Client: How can a small helical binder cover exposed aromatic and aliphatic side chains while also satisfying the charges and loop backbone around them? That is the problem on this MoaD/ThiS family protein from Micrococcales.

The target: MSAEPAARQDAAVVTVRYWAGARAAAGVVEEVVEFPIMAGEARLPTVGDVLTEVSARHTGLGAVLSVCALLVDGHRVEPGDPAPVGEVLEVLPPFAGG

The starting minibinder: HLSKAERKRLKKELKKQIKEFEKEVKEFSKKVAAVKASPKKLKKLKKLEETFKQMLEFFKENDNVALLEILEEVRIRLQGIAAVEAQ

Modelled complex:
């Protein structure tokens, strides 16, 4: 009976959404990346881990991703940043400016 | 750290700039349709046209004031391309 207040053992779930050339290279508009989250076992995923996973799924996407702008909630992120668990990683074409 | 009033004002500005961007994308499409260029350059311009059309779709779907700076960068990029490459 121990329905403890538990803890759903959630995966770290990131939705990746592609635009323009990245959409063409991925062949899909969006997809989900999951990383198991086990207490005390998993390293926290990064944006780079998400990019590595989707690059493995789609031949040629990795080269395209290397030049894309990456956004979470309207803000730029870098591969070294924490993965945006529960959010959407937007993959946009490169553009001038900052 | 934005006040509620400032956030509301910026959302109005974002919507205004998206409308301006939409007009700029439509004007770019007209220029691409009329441009005299090599097949290779025309193919490049068509890809840029599709890219900006998808960027317009992105901004229309994402009502987030943090996007104002990104939208400005995208608009400047389009304006530069239109001035040089699609004439």
């Amino acid at each position: 009976m121990s329905a403890e207040p538990a803890a759903r053992q959630d995966a770290a779930v990131v939705t990746v959404r592609y635009w323009a050339g990245a959409r063409a290279a991925a062949g899909v508009v969006e997809e989900v990346v999951e990383f198991p989250i086990m207490a005390g076992e998993a390293r926290l995923p990064t944006v780079g881990d998400v990019l590595t996973e989707v690059s493995a799924r789609h031949t040629g996407l990795g080269a395209v991703l290397s030049v894309c702008a990456l956004l979470v909630d309207g803000h730029r992120v870098e591969p070294g940043d924490p993965a945006p668990v529960g959010e959407v990683l937007e993959v946009l074409p490169p553009f001038a400016g900052g | 750290h934005l006040s509620k009033a400032e956030r509301k004002r910026l959302k109005k500005e974002l919507k205004k700039q998206i409308k301006e961007f939409e007009k700029e994308v439509k004007e770019f499409s007209k220029k691409v349709a009329a441009v005299k260029a090599s097949p290779k350059k025309l193919k490049k311009l068509k890809k840029l046209e599709e890219t900006f059309k998808q960027m317009l779709e992105f901004f229309k779907e994402n009502d987030n004031v943090a996007l104002l700076e990104i939208l400005e960068e995208v608009r400047i990029r389009l304006q530069g391309i239109a001035a040089v490459e699609a004439q």

Consultant: The binder approaches the target's strands and loops with its second and third helices. Every structure and effect on binding here is a computed, presumably reasonable guess, not a measurement.

Client: The first round is I70T+E73R+V74F. Ile70 touches target Leu71, Glu73 pairs with target Arg76 and meets Gly97, and Val74 rests on target Phe95. Does the target get a stronger partner?

Consultant: Yes, a stronger predicted partner, and the current lead from here. All three new side chains meet target Phe95, and Phe74 also reaches Leu92 and Pro93. Covering this hydrophobic patch may outweigh losing the salt bridge and the target Leu71 contacts of positions 58 and 70.

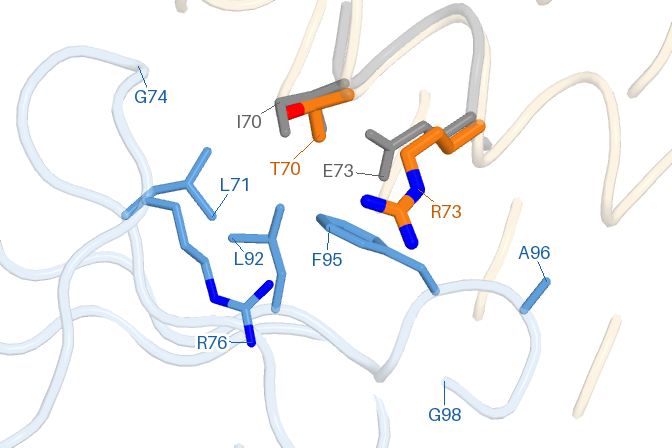
E73R and I70T near target Leu71, Arg76 and Phe95, with old side chains gray, new ones orange and target residues blue. Throughout, dashed lines are the polar contacts of just the one model drawn; the text goes by what most predictions agree on, which may be fewer bonds.

Client: Leu67 lies against target Gly74, while Arg77 hydrogen-bonds to the target's Pro94 backbone and touches Ala96. Does L67N+R77Q improve on the current lead?

Consultant: No, predicted binding declines sharply, with no reliable placement on the target. Glycine leaves backbone exposed for close packing, which leucine may manage better than asparagine, but either mutation could be responsible.

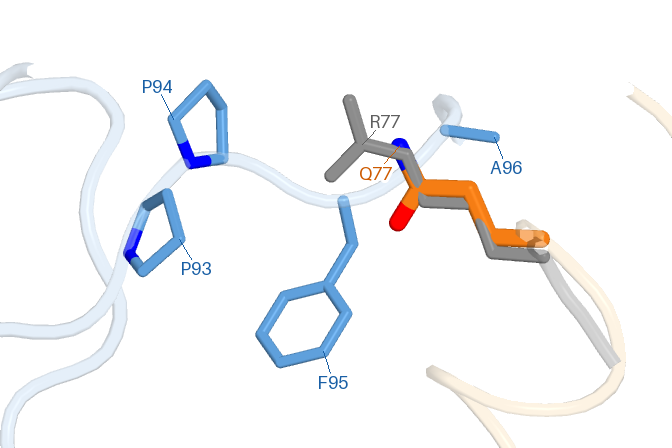
R77Q beside target Pro94, Phe95 and Ala96.

Client: L67N+E69P+R77Q changes those same contacts plus Glu69, which has no lasting contact. Does it strengthen binding?

Consultant: No, modelled binding gets much weaker, and the arrangement is again uncertain. Proline can disrupt a helix, though the other two mutations fare badly without it.

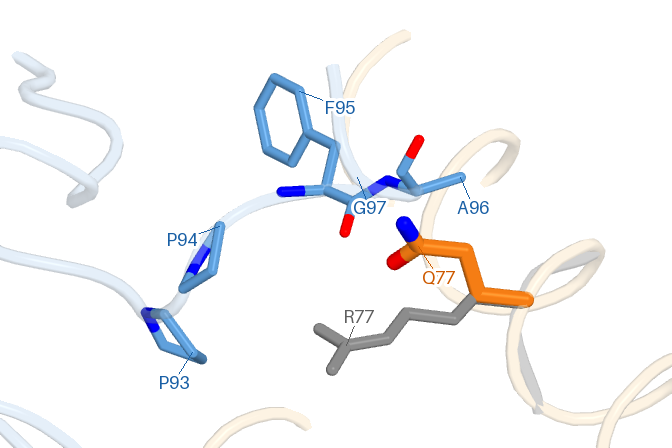
R77Q near target Pro94, Ala96 and Gly97.

Client: L48H+R77Q replaces Leu48, which makes no regular contact, and Arg77 at target Pro94 and Ala96. Is binding better, or not?

Consultant: Better, the prediction says, so both carry forward. Gln77 keeps Ala96 but drops the hydrogen bond, and His48 gains no stable contact, leaving the improvement unexplained. This does cast suspicion on L67N in the earlier rounds.

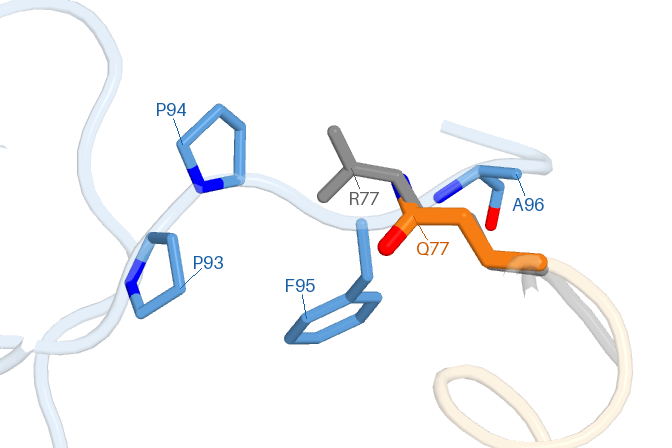
R77Q alongside target Pro93, Pro94 and Ala96.

Client: Would F74V+I76K hurt? Phe74 covers target Leu92, Pro93 and Phe95, while Ile76 has no persistent partner.

Consultant: Yes, it is predicted to hurt. Val74 reaches only target Phe95 and Ala96, and Lys76 finds no partner. Binder Thr51 and Phe52 now touch Phe95 as Arg73 leaves it, but that rearrangement probably cannot replace the ring's coverage.

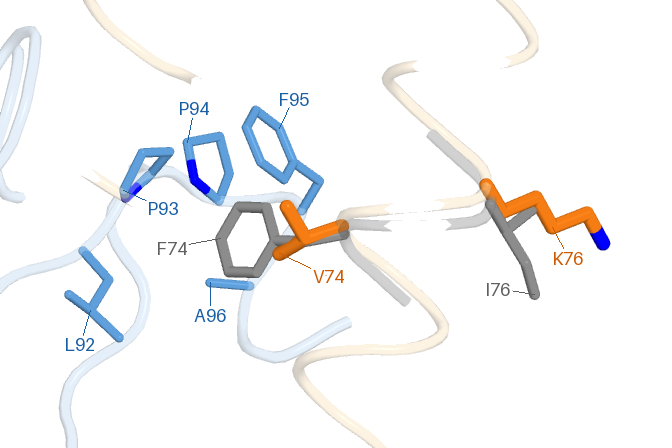
F74V and I76K with target Leu92, Pro93 and Phe95.

Client: Phe58 sits against target Trp19, Glu90 and Leu92, and Leu67 against target Gly74. Does F58M+L67V lose or gain affinity?

Consultant: It loses a great deal of predicted affinity, and no dependable complex emerges. Both replacements are hydrophobic, so shape may matter: methionine lacks a flat ring, and valine has less reach.

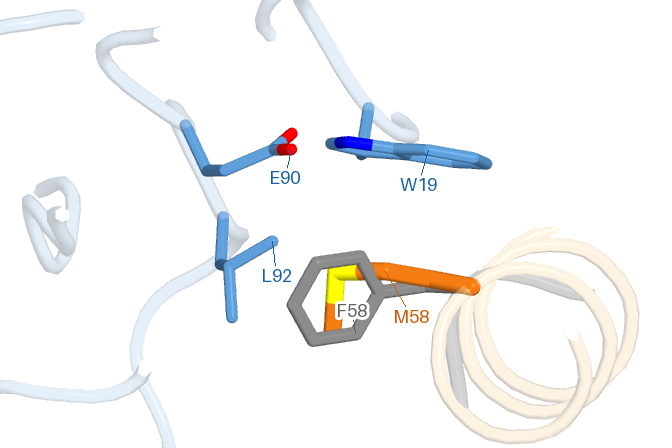
F58M by target Trp19, Glu90 and Leu92.

Client: Gln54 hydrogen-bonds to the target's Ala20 backbone and touches Arg23, Glu61 pairs with target Arg17, and Leu67 meets target Gly74. Does Q54E+E61K+L67Y make a stronger partner?

Consultant: No, a far weaker one in the prediction, with its position unresolved. Glutamate cannot donate a hydrogen bond as glutamine can, lysine could repel Arg17, and tyrosine may be too bulky. These effects cannot be separated.

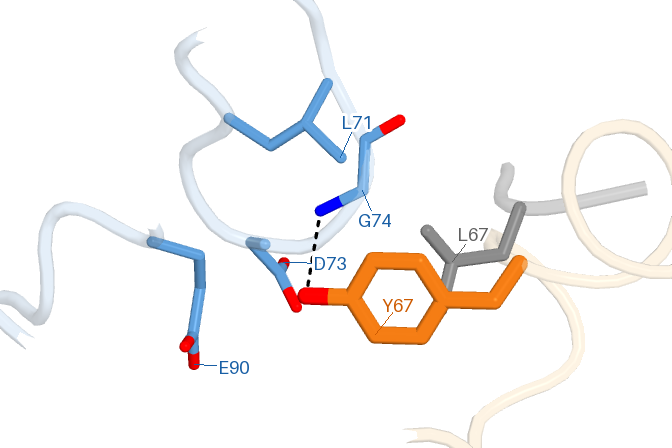
L67Y near target Leu71, Asp73 and Gly74.

Client: Met55 nestles among target Trp19, Leu92 and Pro93, and Glu61 has its salt bridge to Arg17. Does M55K+E61N improve binding?

Consultant: No, computed binding falls steeply, without a trustworthy fit. Burying lysine's charge in that hydrophobic patch is probably costly, and neutral asparagine cannot form the salt bridge.

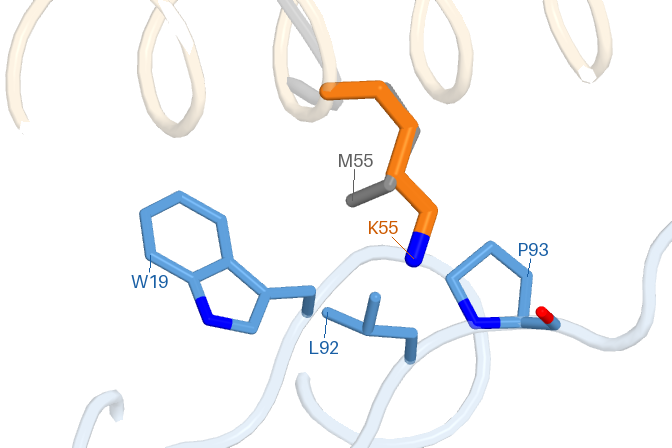
M55K against target Trp19, Leu92 and Pro93.

Client: Gln54, Leu67 and Thr70 contact the target at Ala20 and Arg23, at Gly74, and at Phe95, respectively. Does Q54N+L67Y+T70S strengthen binding?

Consultant: No, it is expected to be much weaker, and the docking is doubtful. Asparagine shortens the amide's reach, serine removes a methyl group, and tyrosine adds bulk. Any of these could spoil the fit.

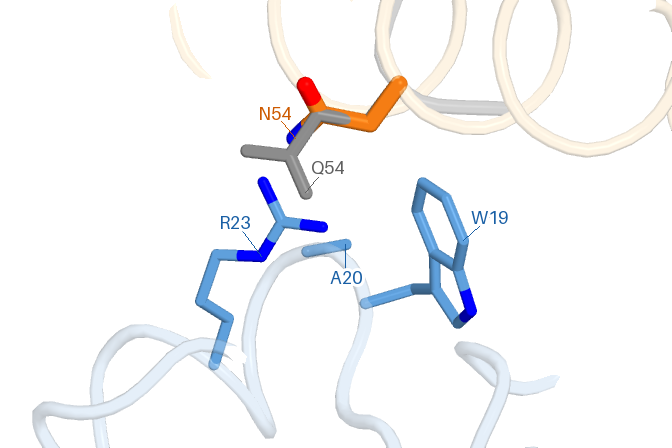
Q54N beside target Trp19, Ala20 and Arg23.

Client: Asn62 only grazes target Arg17 and Glu90, and Ala66 touches target Gly74 and His75. Is binding better after N62K+A66Y, or not?

Consultant: Better, as predicted, making this the current lead. Lys62 forms a salt bridge with Glu90, despite positive Arg17 nearby. Tyr66 meets alanine's partners with a larger surface, and binder Arg73 is no longer close to target Arg76. Each could contribute.

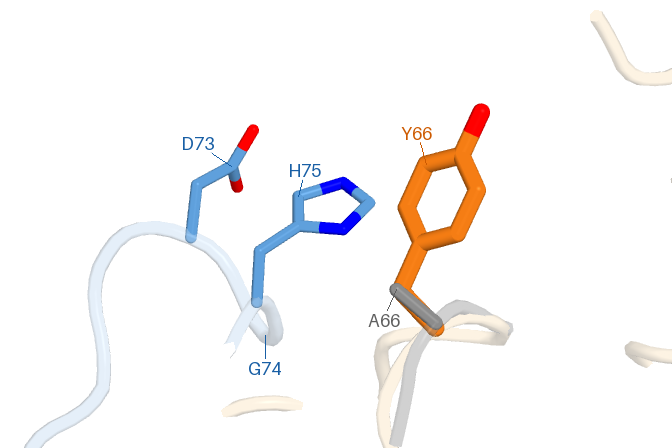
A66Y next to target Asp73, Gly74 and His75.

Client: Would T51F+Q54N hurt? Thr51 touches target Ala20 and Pro93, and Gln54 holds the Ala20 backbone and meets Arg23.

Consultant: Yes, it is predicted to hurt badly. Phe51 adds target Phe95, but binder Thr70 and Arg73 lose it, and Met55 loses Pro93. Asn54 still touches Ala20, without the hydrogen bond or Arg23. The ring may displace its neighbours while the shorter amide falls short.

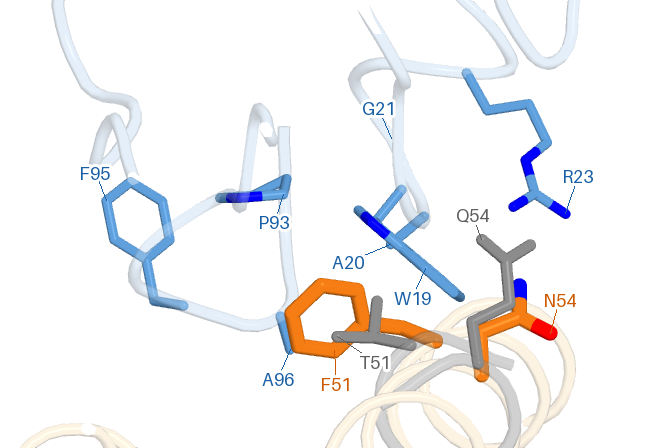
T51F and Q54N near target Ala20, Arg23, Pro93 and Phe95.

Client: Does F58V+L67T lose or gain affinity? It replaces Phe58 on target Trp19, Glu90 and Leu92, and Leu67 on target Gly74.

Consultant: It loses heavily in the prediction, with no convincing binding geometry. Both smaller side chains could leave gaps, and their branching near the backbone suits helices poorly.

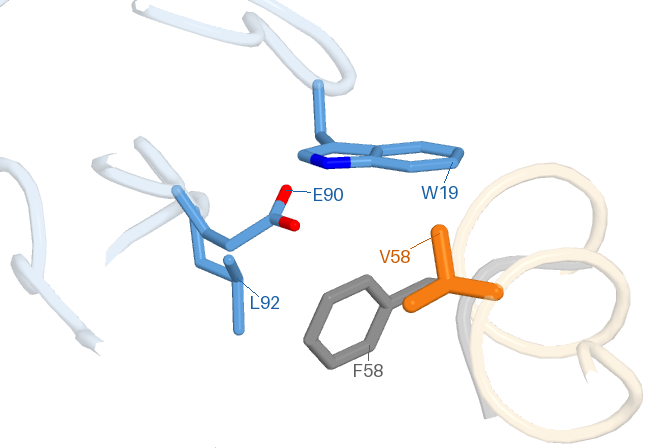
F58V facing target Trp19, Glu90 and Leu92.

Client: Q54N+F74I alters Gln54 at target Ala20 and Arg23, and Phe74 over target Leu92, Pro93 and Phe95. Is it a stronger partner?

Consultant: No, a much weaker predicted partner, whose placement is unclear. Isoleucine, like valine, may cover too little of the patch, but Q54N could also account for the loss.

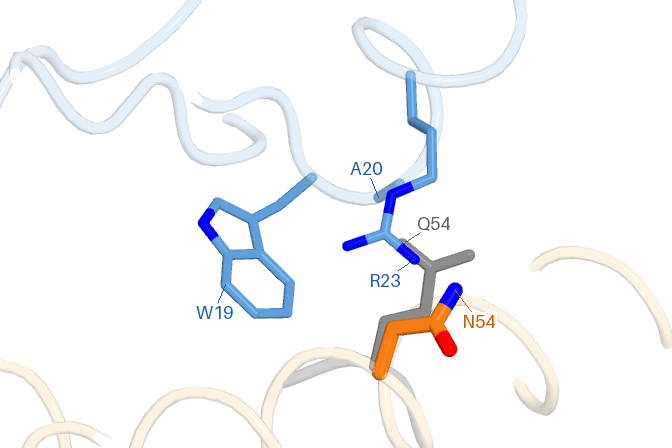
Q54N with target Trp19, Ala20 and Arg23.

Client: Glu61 pairs with target Arg17, while Gln77 now just brushes target Pro94 and Phe95. Does E61W+Q77N improve binding?

Consultant: No, modelled binding declines greatly. Trp61 lies against target Arg17 and Trp19, and Asn77 touches Ala96 and hydrogen-bonds to the Phe95 and Gly97 backbone. Yet the salt bridge disappears, Gln54 loses Arg23, and Lys62 loses its packing against Glu90. The added contacts apparently cannot compensate.

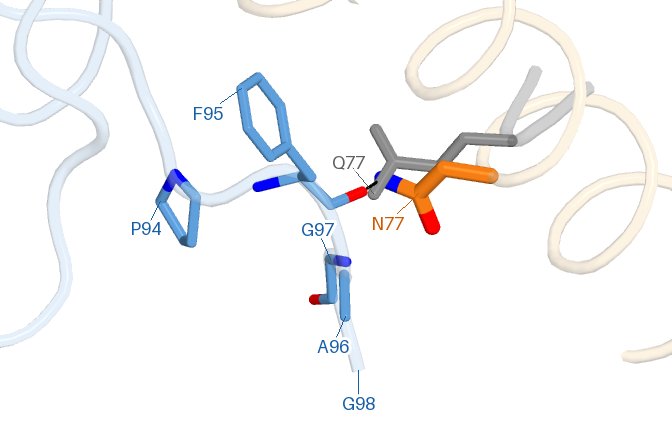
Q77N along target Phe95, Ala96 and Gly97.

Client: Does Q54N+Y66D strengthen binding? Gln54 engages target Ala20 and Arg23, and Tyr66 covers target Gly74 and His75.

Consultant: No, predicted binding gets far weaker, and no orientation is credible. Aspartate could be repelled by target Asp73, though every variant containing Q54N fares this badly.

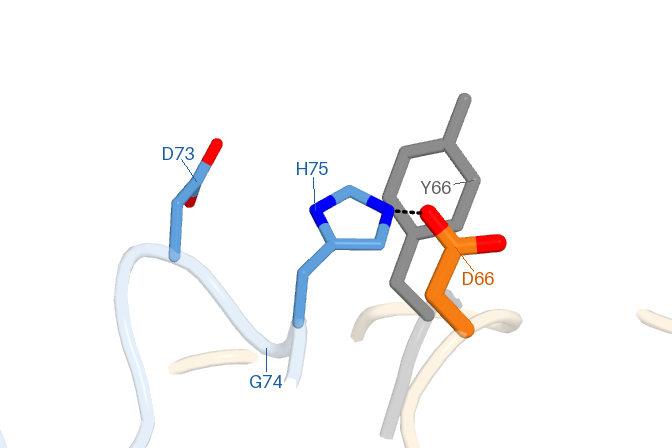
Y66D near target Asp73, Gly74 and His75.

Client: Tyr66 rests on target Gly74 and His75, and Arg73 on target Phe95. Is binding better after Y66N+R73E, or not?

Consultant: Not better; essentially unchanged in the prediction, so the current lead stays. Asn66 keeps tyrosine's partners and adds hydrogen bonds to the target's Asp73 backbone and His75, while Glu73 still touches Phe95. Neither the ring nor the positive charge seems essential, unless the two effects cancel.

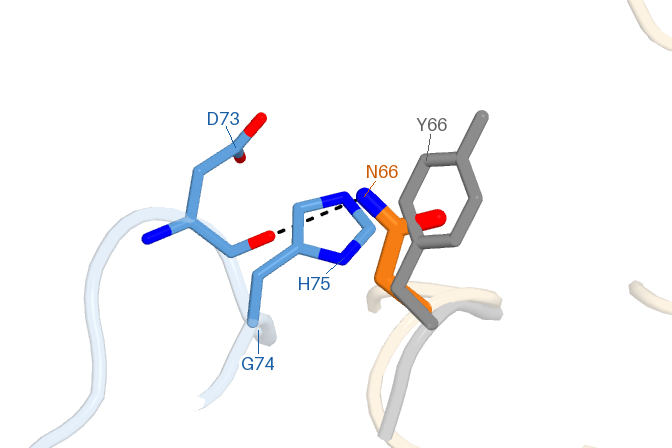
Y66N beside target Asp73, Gly74 and His75.

Client: Which design is best overall?

Consultant: The one carrying L48H+N62K+A66Y+I70T+E73R+V74F+R77Q. Its predicted binding is far better than the start's, and its interface is modelled with confidence.

Its sequence: HLSKAERKRLKKELKKQIKEFEKEVKEFSKKVAAVKASPKKLKKLKKHEETFKQMLEFFKEKDNVYLLETLERFRIQLQGIAAVEAQ

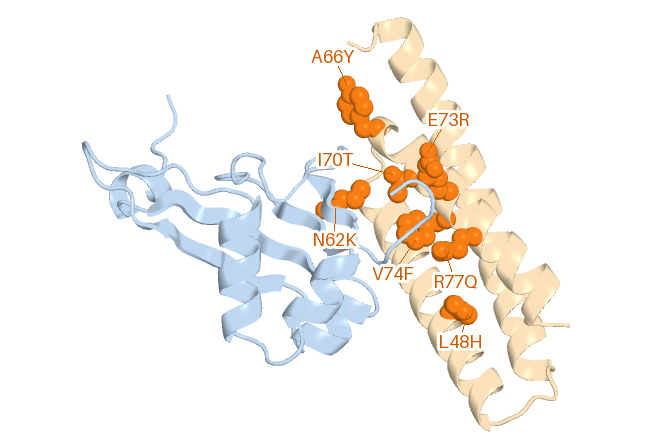
The whole final complex, with the target pale blue, the binder pale orange and side chains that differ from the start as orange spheres.

Client: What does this target want from a binder?

Consultant: The predictions favor a closely fitted hydrophobic centre: binder Met55, Phe58 and Phe74 over target Trp19, Leu92, Pro93 and Phe95, with Leu67 against target Gly74 and compact threonines at 51 and 70.

Around it, they favor polar side chains of matching reach and charge: Gln54 for the target's Ala20 backbone, Glu61 for Arg17, Lys62 for Glu90, and Asn64, never varied, for Asp73. Binder positions 66 and 73 appear more tolerant.

They disfavor replacing Leu67, shortening Gln54, shrinking either central phenylalanine, burying a charge at 55, enlarging Thr51 or removing Glu61's charge. Because the mutations always come in groups, each of these individual preferences remains an inference.